Nanobody design against a blue copper domain protein from Egicoccus halophilus

The binder covered a surface of strands and loops on its target, a blue (type 1) copper domain-containing protein from Egicoccus halophilus. The strands presented mainly threonine, valine and isoleucine, along with a histidine and a glutamate, while the loops were rich in arginine and acidic residues. All structures and binding outcomes here were computed, and none was measured experimentally.

Target sequence: MLVVLGILAAGTAGCSGTGATDAHVMMSGELRFEPTTMEIPAGGTVTWRNDGQRPHTVTAIDRERDATGAFDSGEIIGTGTFSHTFDTPGTYVYHCEFHGRSEMVGIIEVTP

Starting binder, a nanobody (VHH) of 118 residues: EVQLQASGGGLVQPGGSLRLSCAASGIILILNDTSWYRQAPGKQREVVATIDVFGDTDYQDSVEGRFTISRDMAKNTVYLQMNSLKPEDTAVYFCNAKGFYNRDIEYWGQGTQVTVSS

The two are predicted to dock like this:
């Protein structure tokens, strides 16, 4: 019984560029998102981490500063985290629901 | 202390182009609604172009299609690209920032002169 093993060369497309984007934002005791602004490609993920000083939220807002529902962490306490993957290009403005009066605001620019 | 600095003005022939820059220290400029104003001799200061925190733009009718406001988040800078310049565009140009949460907070830069003449 003759067994012929065919070698199937799986053509991997030439690897170039980075894989998925994994960006990080600190929510600080100075009531700031750090960095305050960032640019990521579509499909990228941002992870917010609280530094443990104060409770915060990561809440997408519109021009009237109302929650849009695009993303909303709810209350993040302690050293908790929140992650969101941005699939649609655009400008996403967000704030902390507790500290908007302190201008705790950030911007994620998602490129095509 | 907050400072806005407008730059990039100069003398140019009609049909020419200039790019103005507004850089800021002491604030994150792009977290504010940012506008370019101009004031010609003997005229009131008027808004030319605005870019809001969401990146949406608005233009005075007389410059729409010729001027483009834009921003660079990494450089904390707002630009005004001025194309197809006309003698009536001659003015001192100023950048302005208004707070997103408190519209009463307002910052002005020093102006930069733009002169369009043959």
């Amino acid at each position: 019984m003759l067994v012929v093993l065919g070698i199937l060369a799986a053509g991997t497309a030439g690897c170039s560029g980075t894989g998925a984007t994994d960006a990080h934002v600190m929510m600080s005791g100075e009531l700031r998102f750090e960095p305050t602004t960032m640019e990521i490609p579509a499909g990228g993920t941002v992870t917010w981490r609280n530094d443990g000083q104060r409770p915060h939220t990561v809440t997408a807002i519109d021009r009237e500063r109302d929650a849009t529902g695009a993303f909303d962490s709810g209350e993040i306490i302690g050293t908790g985290t929140f992650s969101h993957t941005f699939d649609t290009p655009g400008t996403y403005v967000y704030h902390c629901e507790f500290h908007g009066r302190s201008e705790m605001v950030g911007i994620i620019e998602v490129t095509p | 202390e907050v400072q806005l600095q407008a730059s990039g003005g100069g003398l140019v022939q009609p049909g020419g182009s200039l790019r103005l820059s507004c850089a800021a220290s002491g604030i994150i400029l792009i977290l504010n609604d940012t506008s370019w104003y101009r004031q010609a001799p003997g005229k009131q200061r008027e808004v030319v172009a605005t870019i809001d925190v969401f990146g949406d733009t608005d233009y005075q009718d007389s410059v729409e299609g010729r001027f483009t406001i834009s921003r660079d988040m990494a450089k904390n800078t707002v630009y005004l690209q001025m194309n197809s310049l006309k003698p009536e565009d001659t003015a001192v140009y100023f950048c302005n920032a208004k707070g997103f949460y408190n519209r009463d907070i307002e910052y002005w830069g020093q102006g930069t002169q733009v002169t369009v003449s043959s």

Residues are numbered sequentially along each chain, not by an antibody scheme. In the starting model, the binder's CDR1 loop lay against target Thr36, Thr37 and Ile107, CDR2 sat around Arg63 and Val93, and CDR3 reached Arg65, His95 and their neighbors. Each mutant was made from, and compared with, the template, meaning the best design up to that point.

The first mutant had leucine in place of Ile28 in CDR1 and lysine in place of Tyr101 in CDR3. Ile28 had touched target Thr36, while Tyr101 had rested against Arg65, Gly100, Glu103 and Val105 and hydrogen-bonded to His95. It seemed from the prediction that this mutant bound less strongly than the template. Leucine kept the Thr36 contact and lysine still bonded to His95, but the backbone bond to Arg65 disappeared. Loss of the aromatic ring was a plausible cause, although the mutations were not separated.

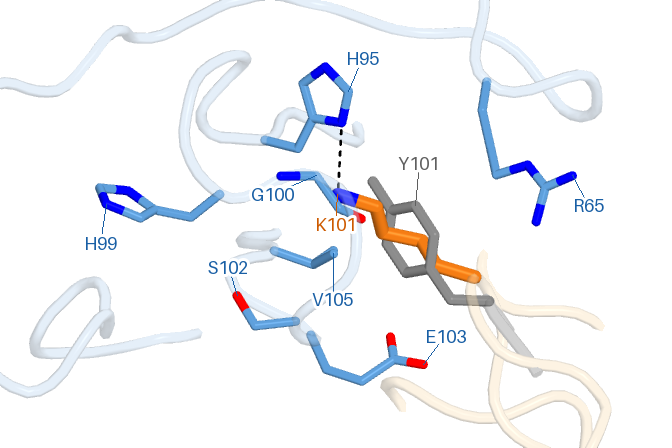
Lysine in place of Tyr101, with the old side chain gray, the new one orange, and target residues including Arg65, His95 and Glu103 blue. Here and below, any dashes link polar atoms that lie close in one sampled model; the text counts only contacts that most of the models share.

Next came tryptophan in place of Leu31 in CDR1, glycine in place of Val53 in CDR2, and, in CDR3, arginine in place of Tyr101 and valine in place of Ile105. On the target, Leu31 had touched Thr36 and Ile107, Val53 had met Val93 and Ile107, Tyr101 had bonded to His95, and Ile105 had grazed Glu103. The predicted complex was likely far looser than with the template. The model found no reliable placement for the binder, so no contact or single mutation could be blamed.

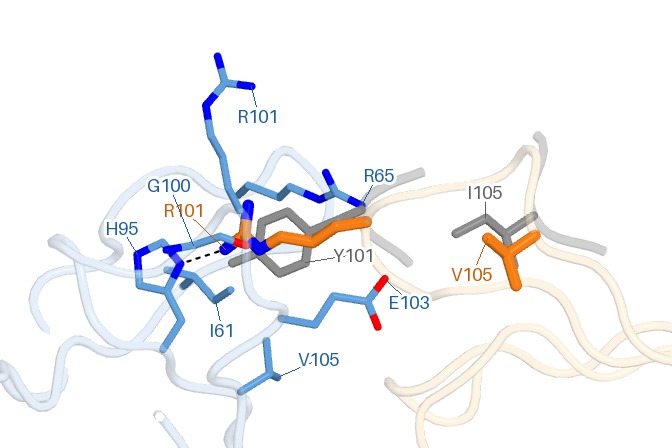
Arginine in place of Tyr101 and valine in place of Ile105, with target Arg65, His95 and Glu103.

Isoleucine in place of Leu31 altered only the branching of the CDR1 side chain lying on target Thr36 and Ile107. It left the nanobody a stronger predicted binder and was carried forward. Ile31 kept both contacts and added target Val105, while the binder's Met73, Phe100 and Tyr101 also gained contacts. Branching nearer the backbone probably fitted this largely nonpolar patch better.

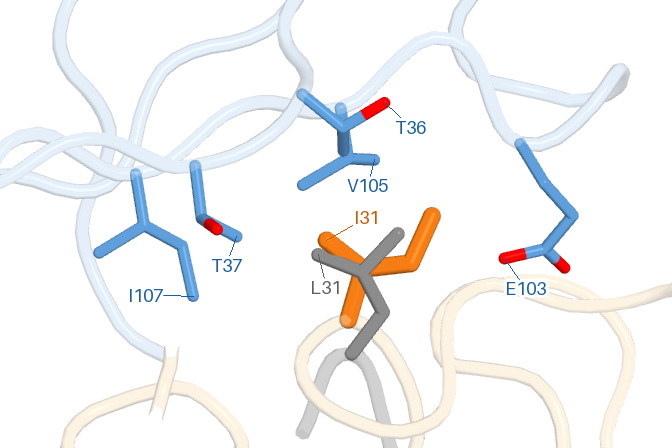
Isoleucine in place of Leu31, with target Thr36, Val105 and Ile107.

Tyrosine in place of Phe54 added a hydroxyl to the CDR2 ring that sat against target Ile61, Asp62, Arg63 and Val93. In the prediction, this mutant appeared to bind far less strongly than the template. Tyrosine retained most of the packing and hydrogen-bonded to the backbone of Ile61 and Asp62, so the contacts did not explain the drop. Stripping water from the hydroxyl may have cost more than those bonds returned.

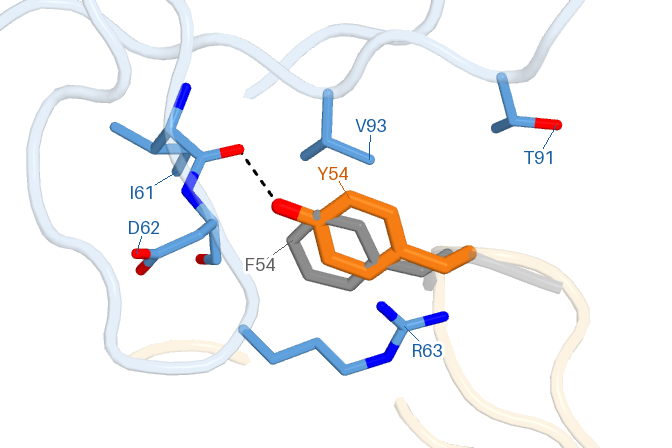
Tyrosine in place of Phe54, with target Ile61, Asp62, Arg63 and Val93.

Tryptophan in place of Ile30, a CDR1 residue on target Thr37, was paired with asparagine in place of Val53, which lay on target Val93 and Ile107. The modelled complex was likely much looser than with the template. Tryptophan still met Thr37, but asparagine only brushed the strands, and the binder's framework residue Met73 lost Thr37 and Ile107. Either a polar amide over nonpolar side chains or the bulk of tryptophan could have been responsible.

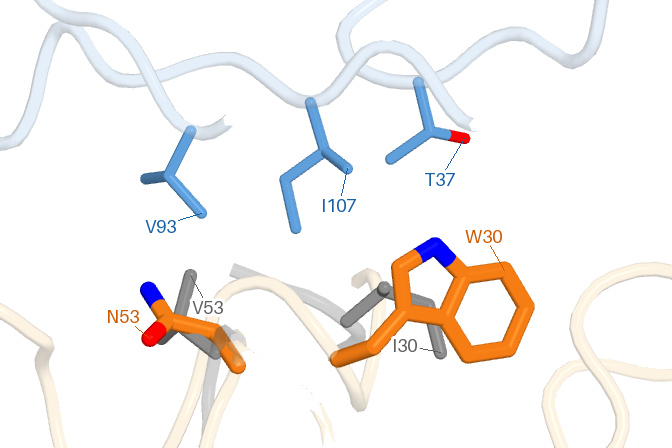
Asparagine in place of Val53 and tryptophan in place of Ile30, with target Thr37, Val93 and Ile107.

Tyrosine in place of Phe100 changed a CDR3 residue that leaned on target Ile61 and Arg65 and made backbone hydrogen bonds to Arg65 and Glu103. This left an about equally good predicted binder, and the template stayed. The backbone bonds and Arg65 packing survived, although the Ile61 contact went, as did the salt bridge from binder Asp52 to target Arg63. Either aromatic ring apparently served beside Arg65.

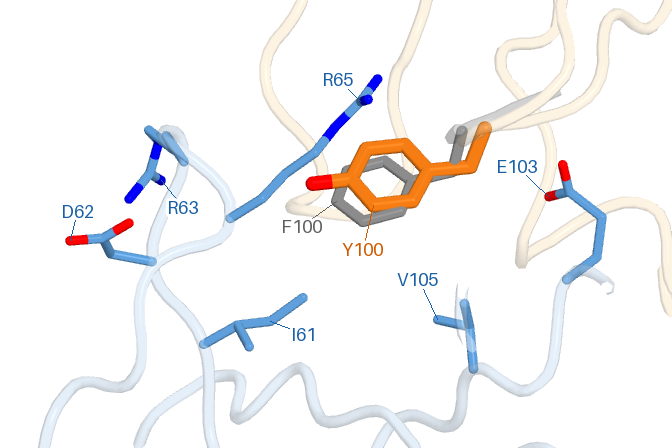
Tyrosine in place of Phe100, with target Ile61, Arg63, Arg65 and Glu103.

Phenylalanine in place of Tyr101 removed the hydroxyl from a residue that bonded to target His95 and lay against Arg65, Gly100, Arg101 and Val105. The mutant seemed, as computed, to bind less strongly than the template. The ring remained well surrounded, but the His95 hydrogen bond vanished and binder Ile31 lost target Val105. This single mutation suggested that packing could not replace the hydroxyl's bond.

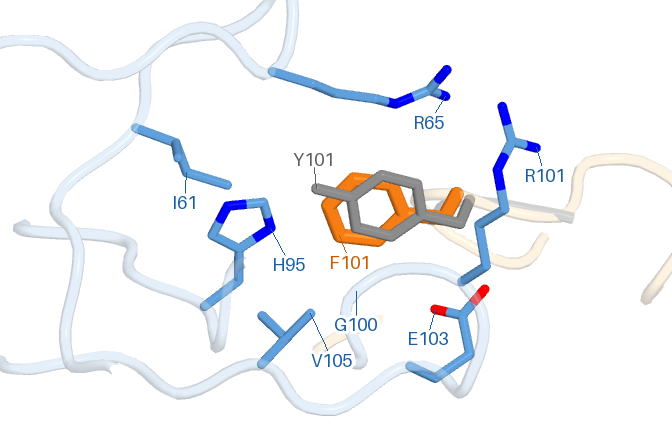
Phenylalanine in place of Tyr101, with target Arg65, His95 and Val105.

Threonine in place of Ile31 came with leucine in place of Phe54. The isoleucine had covered target Thr36, Val105 and Ile107, and the phenylalanine Ile61, Asp62, Arg63 and Val93. The complex was predicted to be far looser than with the template. Threonine kept only Ile107, and leucine only Arg63 and Val93. Both smaller side chains covered less of the target, and either or both could have caused the loss.

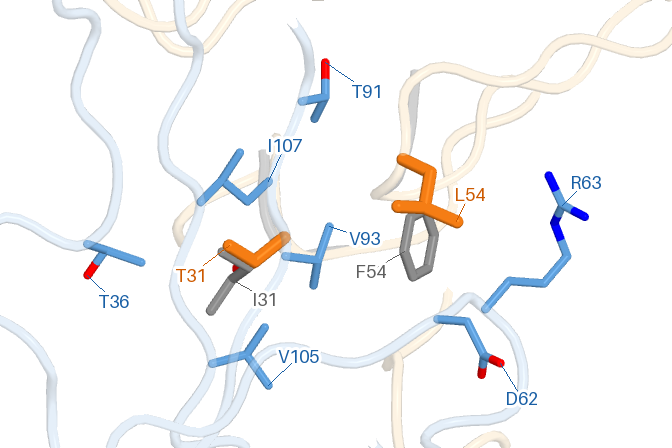
Leucine in place of Phe54 and threonine in place of Ile31, with target Thr36, Arg63, Val93 and Ile107.

Another mutant combined isoleucine in place of Leu29, aspartate in place of Ile31 and glutamate in place of Asp33 in CDR1 with aspartate in place of Asn102 in CDR3. Leu29 and Asp33 had no lasting target contact, Ile31 lay on its strand patch, and Asn102 made a backbone bond to target Glu103. Together they left a much weaker predicted binder. The backbone bond persisted, but Asp31 touched only target Thr36, and binder Val53 and Met73 both lost target Ile107. A charge on the nonpolar patch was the likeliest cause, though it was not isolated.

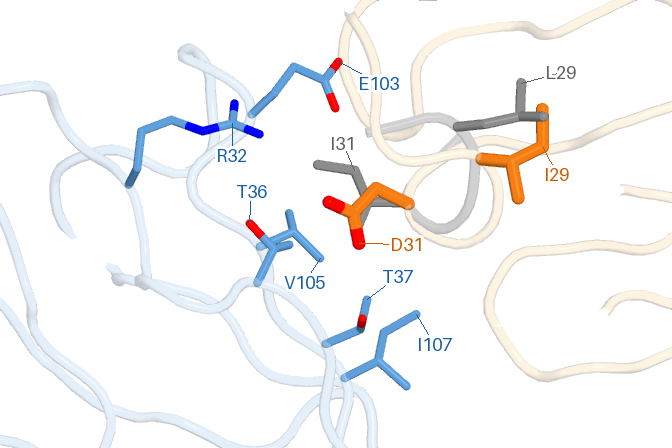
Aspartate in place of Ile31 and isoleucine in place of Leu29, with target Thr36, Val105 and Ile107.

Proline in place of Val53 was tried with arginine in place of Gly99 in CDR3. The valine had touched target Val93 and Ile107, while the glycine scarcely reached Glu103. It seemed from the prediction that this mutant bound more strongly than the template, and both mutations were carried forward. Arg99 lay against Glu103 and formed a salt bridge with it, while Pro53 kept only Val93. The new charge pair, a stiffer CDR2, or both may have outweighed contacts lost by binder Ile31 and Phe100.

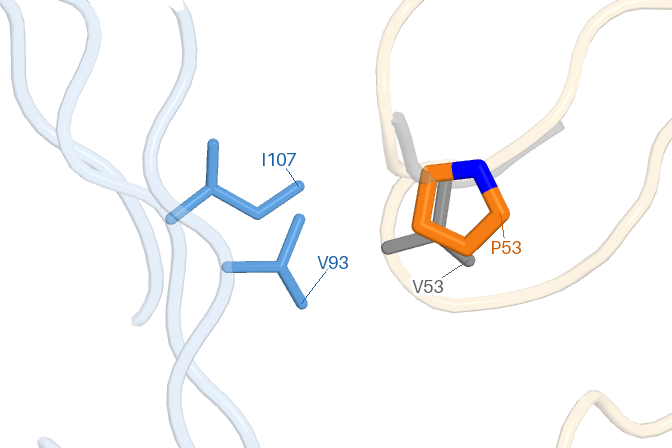
Proline in place of Val53, with target Val93 and Ile107.

Methionine in place of Gly26 and leucine in place of Ile30 followed, both in CDR1. Of the old residues, only Ile30 had steadily touched the target, at Thr37. The predicted complex was likely no different in strength, and the template was retained. Methionine found no partner, and leucine skimmed Thr37 and Ile107. A salt bridge appeared between binder Arg71 and target Glu109, without evident net benefit.

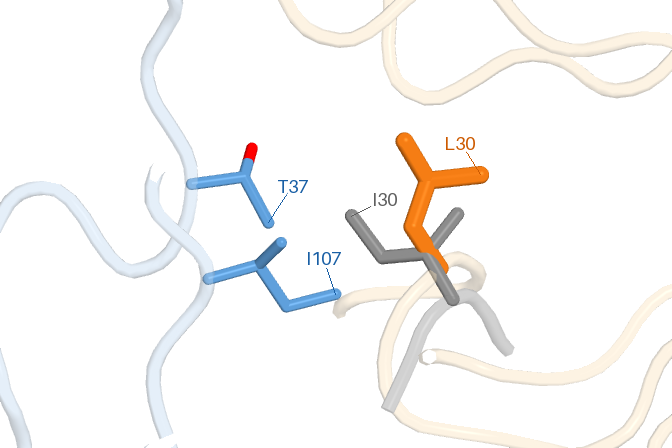
Leucine in place of Ile30, with target Thr37 and Ile107.

Leucine in place of Ile30, the residue on target Thr37, was then paired with isoleucine in place of Leu29, which had no stable contact. The pair left the binder about equally good in the prediction and was not adopted. Leu30 rested on Thr37, Ile29 stayed clear, and binder Ile31 regained target Thr36. These positions apparently tolerated exchanges between similar aliphatic side chains.

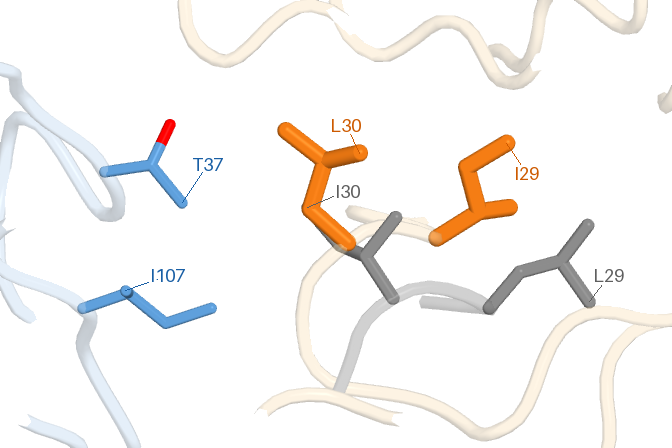
Leucine in place of Ile30 and isoleucine in place of Leu29, with target Thr37 and Ile107.

Aspartate in place of Asn102 was tested alone, on a template in which the asparagine had no persistent target contact. The mutant seemed, as modelled, to bind about as strongly as the template, which was kept. Aspartate made no steady contact either, which probably explained why the added charge mattered little.

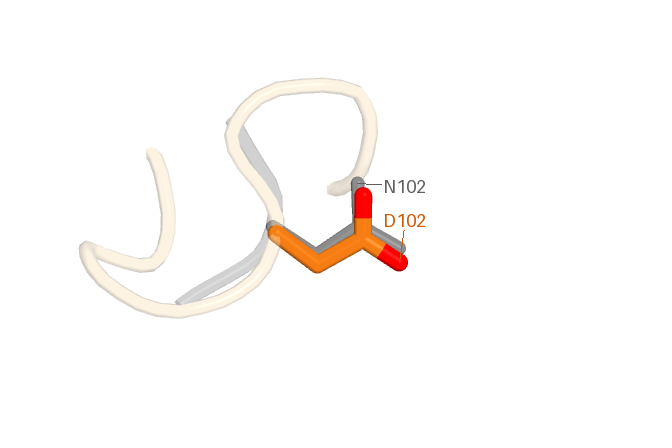
Aspartate in place of Asn102, with no target residue near enough to be drawn.

Glutamate in place of Phe100 put an acid where the ring had lain against target Arg63 and Arg65. The computed complex was likely far looser than with the template. Glutamate kept the backbone bond to Arg65 and formed a salt bridge with it, but the packing on both arginines was gone. Arginine offers a flat face and an aliphatic stem as well as a charge, and covering these was apparently worth more here.

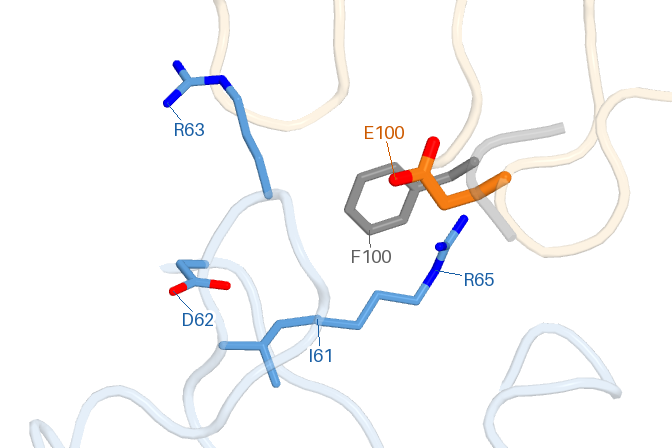
Glutamate in place of Phe100, with target Ile61, Arg63 and Arg65.

Threonine in place of Pro53, which touched target Val93, accompanied glycine in place of Tyr101, which bonded to target His95 amid Arg65, Gly100, Arg101 and Val105. These left a far weaker predicted binder. Threonine maintained the Val93 contact, whereas glycine retained only a glancing touch on Arg65. Removal of the tyrosine side chain was the more probable cause, though losing proline could have contributed.

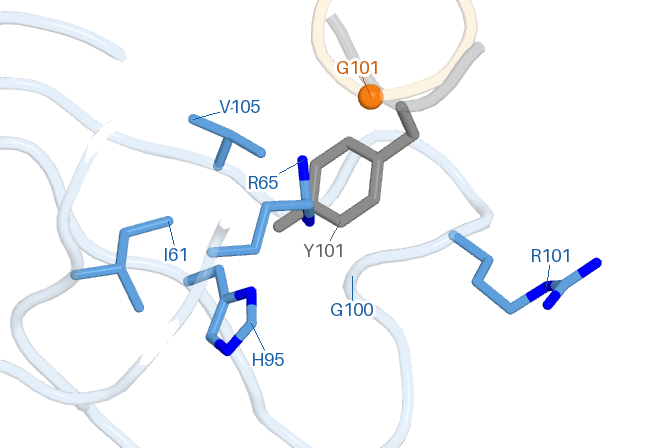
Glycine in place of Tyr101, with target Arg65, His95, Arg101 and Val105.

Glutamate in place of Asp52 was combined with tyrosine in place of Phe54 in CDR2. The aspartate had formed a salt bridge with target Arg63, and the ring had touched Ile61, Asp62, Arg63 and Val93. The prediction suggested that this mutant bound much less strongly than the template. Glutamate preserved the bridge, and tyrosine again bonded to the target backbone. The contacts gave no clear explanation, but the result matched that of Tyr54 alone.

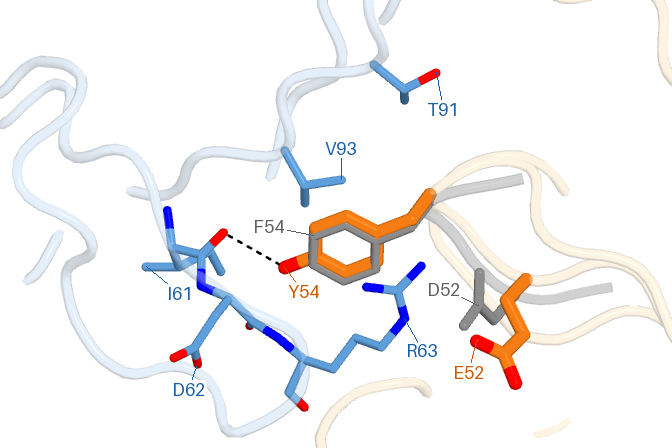
Tyrosine in place of Phe54 and glutamate in place of Asp52, with target Ile61, Asp62, Arg63 and Val93.

Valine in place of Ile28 shortened the CDR1 side chain resting on target Thr36. The modelled complex was likely no tighter or looser than with the template, which stayed. Valine only just reached Thr36, suggesting that this contact contributed little.

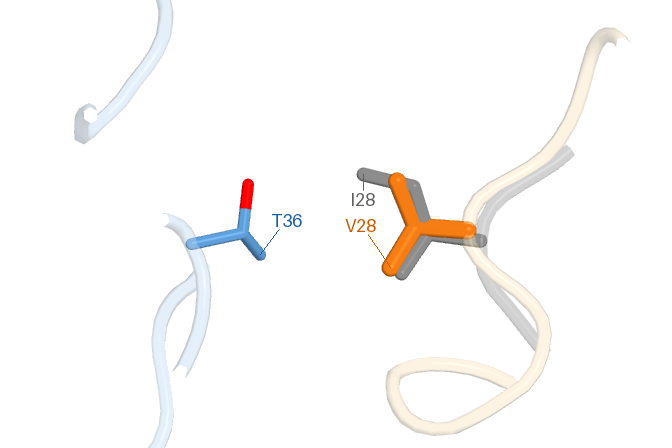
Valine in place of Ile28 beside target Thr36, with the old binder laid onto the new pose.

A further mutant carried methionine in place of Gly26, isoleucine in place of Leu29, leucine in place of Ile30 and serine in place of Asp52. Gly26 and Leu29 had no steady contacts, Ile30 touched target Thr37, and Asp52 paired with target Arg63. The combination left a stronger predicted binder and became the template. Leu30 kept Thr37, while Met26, Ile29 and Ser52 made no lasting contact. Binder Arg71 bridged to target Glu109, Ile31 regained target Thr36, and Phe100 took over target Ile61 from Phe54. The CDR1 mutations had been neutral in pairs, which pointed toward serine or a combined effect, but serine was never tested alone.

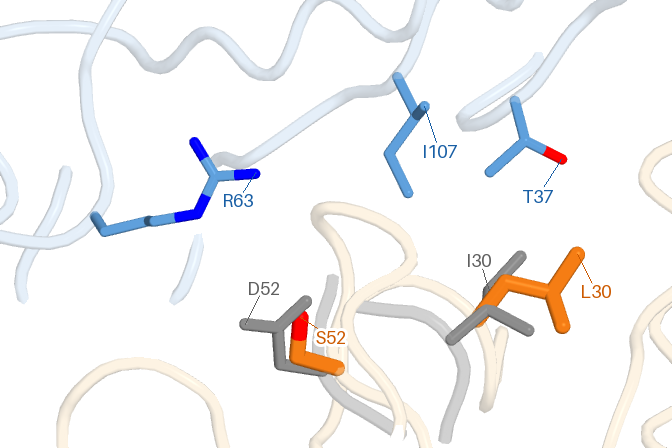
Leucine in place of Ile30 and serine in place of Asp52, with target Thr37, Arg63 and Ile107.

That mutant was the best design overall, with a confidently modelled interface and far better predicted binding than the starting nanobody. It differed from the start by Met26, Ile29, Leu30, Ile31, Ser52, Pro53 and Arg99.

Final sequence: EVQLQASGGGLVQPGGSLRLSCAASMIIILINDTSWYRQAPGKQREVVATISPFGDTDYQDSVEGRFTISRDMAKNTVYLQMNSLKPEDTAVYFCNAKRFYNRDIEYWGQGTQVTVSS

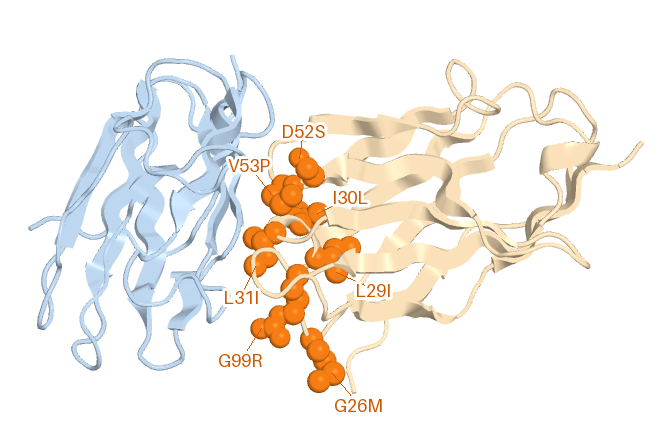
The whole final complex, with the target pale blue, the binder pale orange, and side chains that differ from the start as orange spheres.

The predictions favored a binder that covered the target's strands with aliphatic side chains and met its arginine-bearing loops with aromatic rings. The main binder positions were 31, with isoleucine on target Thr36, Val105 and Ile107; 54, with phenylalanine on Asp62, Arg63 and Val93; 100, with phenylalanine or tyrosine against Arg65; and 101, with tyrosine supplying both a ring and a hydrogen bond to His95. Around these, the best design laid Met73 across target Thr37, Ile107 and Glu109, and paired binder Asp56, Arg71 and Arg99 with target Arg63, Glu109 and Glu103, respectively. Pro53 and Arg99 were favored as a pair, positions 28 to 30 accepted conservative changes, and position 52 did not need an acid.

The predictions disfavored adding a hydroxyl at binder position 54, removing one at 101, and trading the ring at 100 for an acid. Combinations with a polar residue at 31, or with glycine or a polar residue at 53, also fared poorly. A new hydrogen bond or salt bridge did not by itself promise tighter predicted binding, least of all when it replaced an aromatic ring's packing.